The target is a lasso peptide biosynthesis B2 protein from Sphingorhabdus sp.: MCVLRDRVRKGKRGIHFLLLGAELCVQLGKAAWTVRFVPFKDYGRQLKDIADSNPPPLQLARDIRRIVNLVSPILPERSNCLICGIAAKRMFARRGYGSELSFGVDPAATPMVAHAWLVAASIVVTGKSGRAKFSEVVRL

The starting binder is a nanobody: QVQLVESGGGLVQPRGSLRLSCAASGFTGSIPAESWYRQAPGKEREMVSTIFSPDDRTNYSDSVKGRFTISRDNAKNTVYLHMNSLKPEDTAVYYCNAATYSSSPWGQGTQVTVSS

The site centres on a target loop and strand running from T110 to A116, flanked by hydrophobic residues such as F40, L82, F103, V105 and V137. The nanobody meets it with all three CDR loops and with framework residues Y37 and W106. Numbering is sequential along each chain and follows no antibody scheme. All structures and binding effects here come from computation rather than experiment. Each trial modifies the best design so far, called the reference, and is compared with it.

Trial 1 makes the replacements Y101->D + S104->D in CDR3. Y101 sits in a pocket formed by target C81, L82, F103, A114, H115 and A116, while S104 touches target P111 and hydrogen-bonds to the M112 backbone. Predicted binding is reduced, and the binder can no longer be placed reliably. Burying a charge in a largely nonpolar pocket is probably costly, though either aspartate could be responsible.

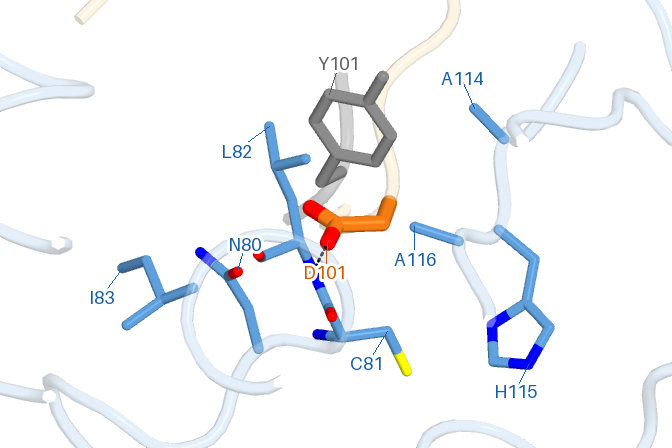
Y101->D near target C81, L82 and H115, with the old side chain gray, the new one orange and target residues blue. In every panel, a dashed line is a polar contact in that particular model; some don't hold up in repeat predictions, and the text doesn't count them.

Trial 2 tries T28->S + Y101->R. T28 in CDR1 has no lasting contact, and Y101 occupies the pocket. Predicted binding is weaker, again without a dependable bound structure. Both trials put a charge at 101, suggesting that neither sign substitutes for the ring. The starting design remains the reference.

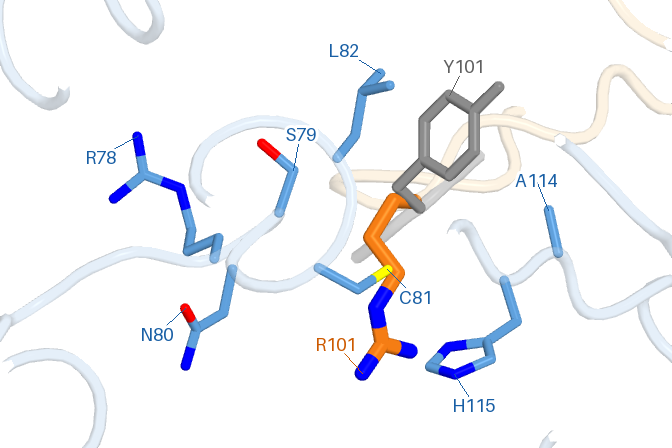
Y101->R beside target R78, L82 and H115.

Trial 3 turns to CDR2 with F52->Y + S53->N. F52 rests against target V105 and V137, and S53 grazes V138. Predicted binding is improved, and both replacements are kept. Y52 retains the V137 contact, while N53 reaches target F40. Binder R57 stops packing against V137, but T50 meets target M112 and T100 forms a backbone hydrogen bond with target A114. The benefit may come from this wider adjustment, and cannot be assigned to either replacement alone.

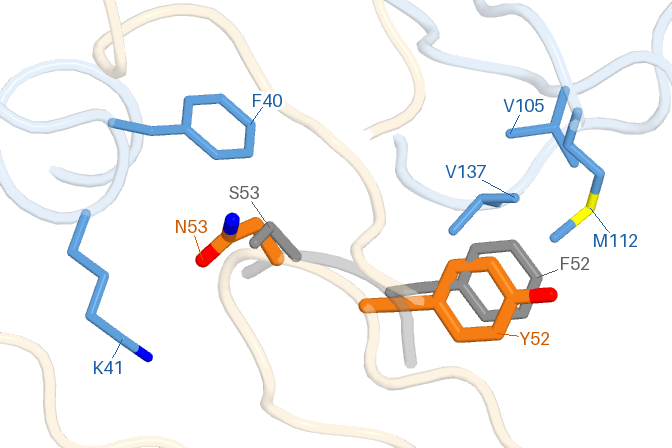
F52->Y + S53->N with target F40, V105 and V137.

Trial 4 introduces P32->F + A33->F in CDR1. P32 lies against target A114, and A33 only brushes V105. The modelled interaction gets much stronger, making this the reference. F32 now contacts target F40 and L82, and F33 covers V105, M112 and A114. The binder shifts, bringing its F27 onto target F37 and P39 and its G29 into a backbone hydrogen bond with F40. Binder P54 leaves F40 and V138, and Y101 now lies outside the pocket. The two rings plausibly bury hydrophobic surface that the smaller residues cannot reach.

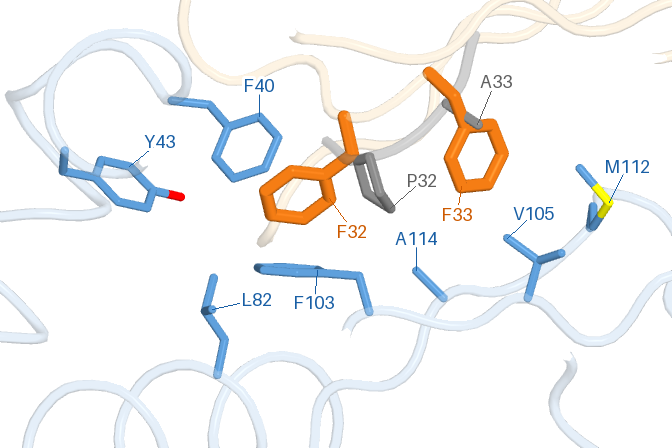
P32->F + A33->F among target F40, L82, V105 and M112.

Trial 5 combines F33->A + Y101->F. In the reference, F33 covers target V105, M112 and A114, and Y101 leans on V35 and R36. Predicted affinity is lower. F101 enters the pocket, against target L82, F103 and A114 through A116, but A33 makes no persistent contact. Losing the ring at 33 likely outweighs anything gained in the pocket.

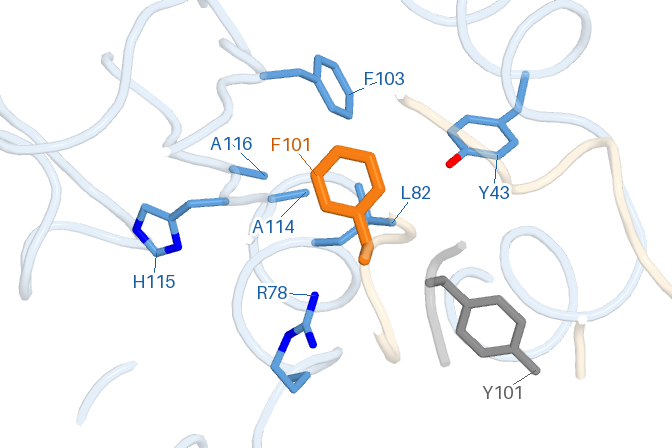
Y101->F with target L82, F103 and H115.

Trial 6 tests N53->Y + Y101->Q, where N53 touches target F40 and Y101 touches V35 and R36. The modelled interaction gets weaker. Y53 contacts target F40 and K41, Q101 keeps V35 and hydrogen-bonds to S79, and binder D55 forms a salt bridge with target K48. However, binder F27 leaves F37 and P39. New polar contacts must compete with water, so they may not repay the lost aromatic packing.

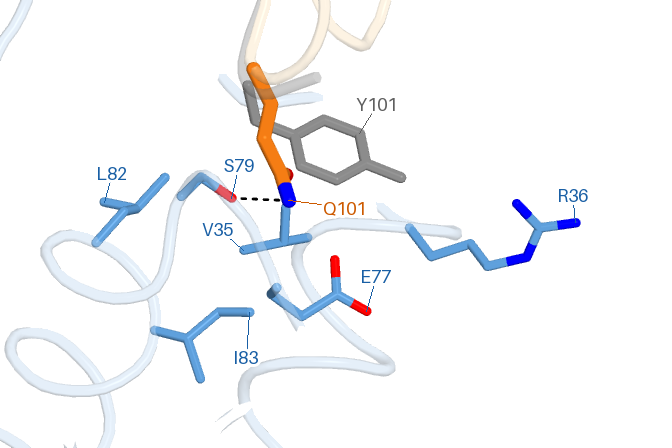
Y101->Q near target V35, R36 and S79.

Trial 7 makes one replacement in CDR1, G29->K. The glycine's backbone hydrogen-bonds to that of target F40. Predicted binding is sharply reduced. The bond survives and K29 touches target P39, but binder F27 loses F37 and P39, and Y101 loses R36. A long side chain probably crowds a close approach that glycine permits.

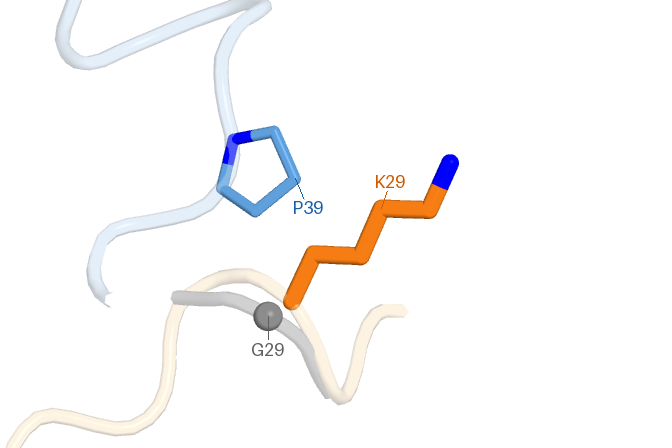
G29->K next to target P39.

Trial 8 pairs P54->L + Y101->W. P54 rests on target K41, and Y101 on V35 and R36. Predicted binding is essentially unchanged, so the trial 4 design stays the reference. L54 meets target F40 and V138, W101 spans V35, L82 and F103, and binder N53 gains a backbone hydrogen bond to K41. These contacts do not explain the lack of a gain.

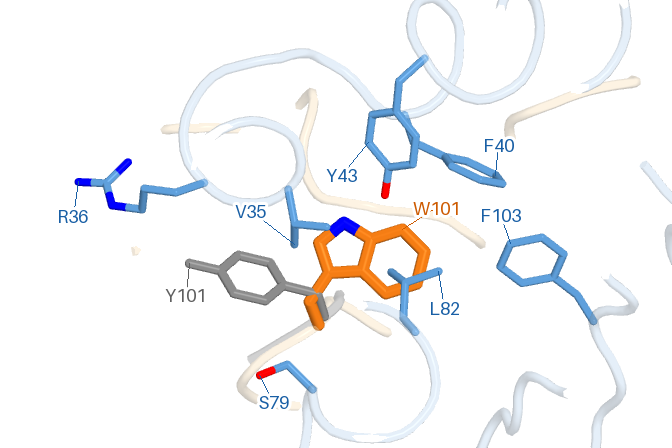
Y101->W with target V35, L82 and F103.

Trial 9 applies G29->K + I31->Q. G29 has its backbone bond to target F40, which I31 only skims. Predicted affinity is far lower. K29 again keeps the bond and takes over target P39 from binder F27, while Q31 hardly engages F40. A new salt bridge from binder D56 to target K41 does not compensate. Given trial 7, the lysine is the likely cause.

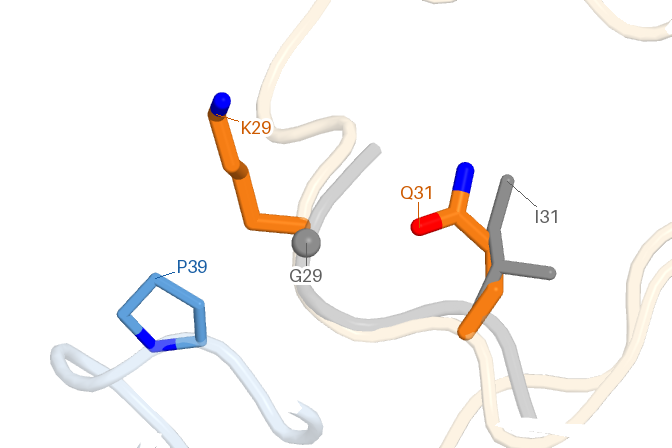
G29->K + I31->Q with target P39.

Trial 10 makes F33->L + S104->N. F33 lies across target V105, M112 and A114, and S104 now hydrogen-bonds to target R78. Predicted binding is weaker. N104 touches target P111 and bonds to the M112 backbone, but L33 scarcely reaches V105. Together with trial 5, this suggests that position 33 needs a broad ring, although neither trial isolates it.

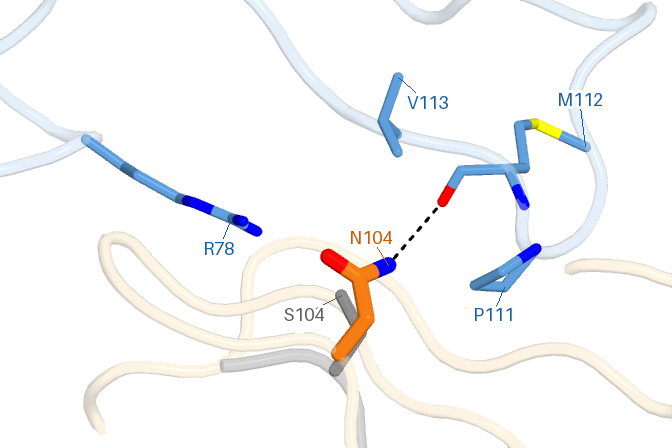
S104->N near target R78, P111 and M112.

Trial 11 tries P54->L + A99->N. P54 contacts target K41, while A99 in CDR3 has no stable partner. Predicted affinity is higher, and both replacements pass into the reference. L54 keeps K41 and adds target F40, while N99 lightly touches M112, V113 and A114. Leucine suits the nonpolar face of F40, but this trial cannot separate the two contributions.

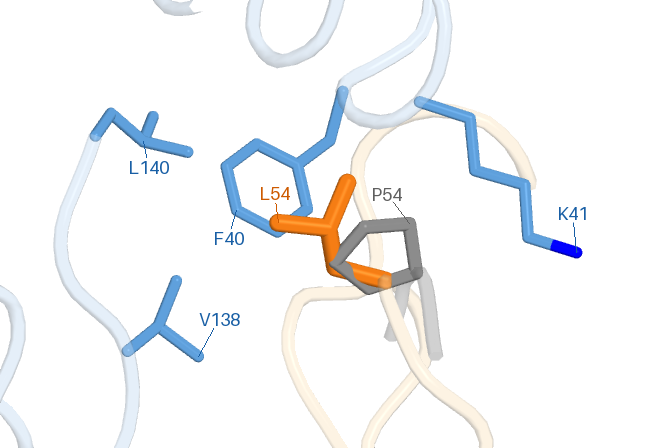
P54->L beside target F40 and K41.

Trial 12 makes Y101->W alone, replacing the tyrosine that leans on target V35 and R36. Predicted binding is stronger, and W101 is carried forward. It fills the pocket of target C81, L82, F103, A114, H115 and A116, while binder F32 trades L82 for F103 and A114. The larger ring probably buries more nonpolar surface. This design differs from that of trial 8 only by N99, which implies that the asparagine helps here despite its faint contacts.

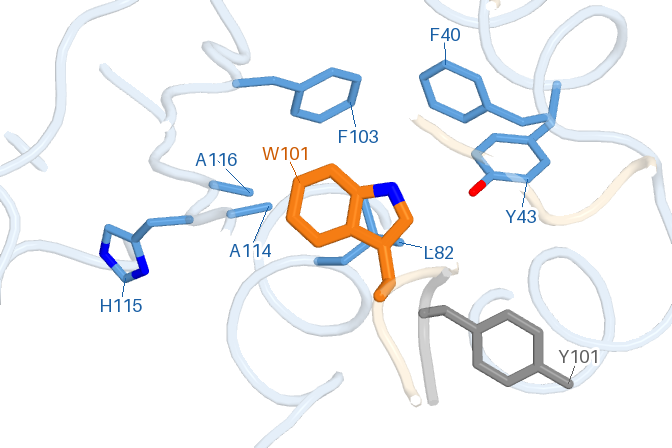
Y101->W among target L82, F103, H115 and A116.

Trial 13 tests Y52->F + W101->Y. Y52 sits against target V137, and W101 is in the pocket. The modelled interaction gets weaker. F52 adds target V105, but Y101 moves back out to V35 and R36, and binder F32 loses A114. In light of trial 12, vacating the pocket is the probable cost.

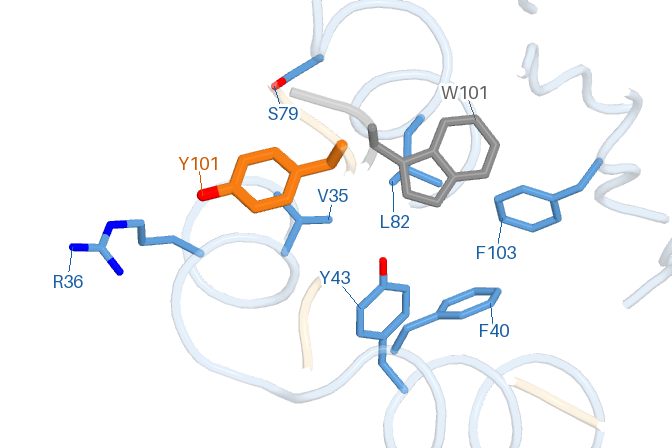
W101->Y with target V35, R36, L82 and F103.

Trial 14 combines Y52->F + N99->L. Y52 contacts target V137, and N99 grazes M112 through A114. Predicted binding is reduced. Yet F52 reaches target F40, F103, V137 and V138, and L99 settles against M112 through A114. Binder N97 loses target P111, but the contacts offer no clear explanation. More hydrophobic packing does not guarantee a better prediction.

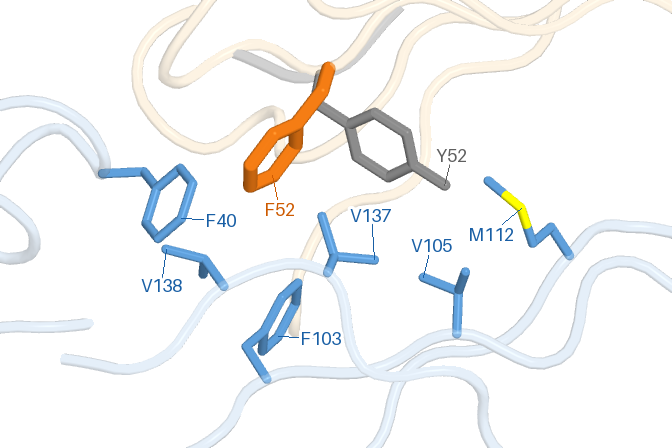
Y52->F among target F40, F103, V137 and V138.

Trial 15 makes F32->L + W101->F. F32 touches target F40, F103 and A114, and W101 fills the neighbouring pocket. Predicted affinity is lower. L32 keeps only F40, while F101 touches the same residues as tryptophan, and binder M47 loses target M112. The two smaller side chains probably fill this region less completely.

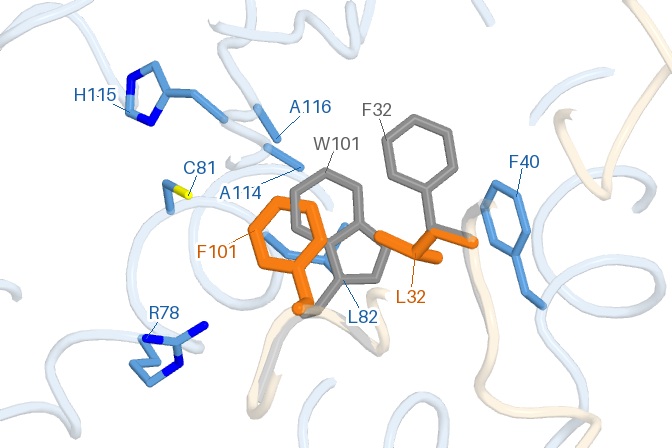
F32->L + W101->F with target F40, L82, A114 and H115.

The best design is that of trial 12, with predicted binding far stronger than at the start. It carries P32->F + A33->F + F52->Y + S53->N + P54->L + A99->N + Y101->W.

Its sequence is: QVQLVESGGGLVQPRGSLRLSCAASGFTGSIFFESWYRQAPGKEREMVSTIYNLDDRTNYSDSVKGRFTISRDNAKNTVYLHMNSLKPEDTAVYYCNANTWSSSPWGQGTQVTVSS

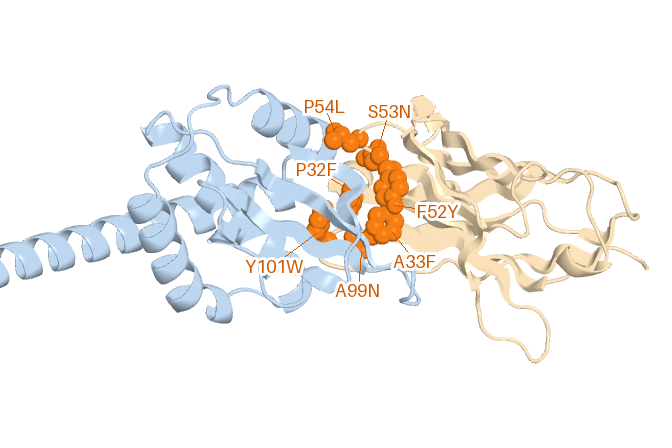
The whole final complex, with the target pale blue, the binder pale orange and the side chains that differ from the start as orange spheres.

Against this target, the predictions favor large aromatic side chains at three binder positions: F32 against target F40, F103 and A114, F33 over V105 and M112, and W101 in the pocket beside L82 and H115. They favor glycine at 29, where the backbone bonds to target F40 and nearby binder F27 rests on F37. Binder Y52 and R57 hold target V137, while Y37, N97 and W106 hold the loop from T110 to M112. N53, L54 and N99 belong to the preferred binder too, though each enters as part of a pair.

The predictions argue most clearly against lysine at 29. On the evidence of paired replacements, they also disfavor charged residues or glutamine at 101, smaller side chains at 32 or 33, and phenylalanine at 52 combined with leucine at 99. Extra hydrogen bonds or salt bridges are not expected to make up for lost aromatic packing.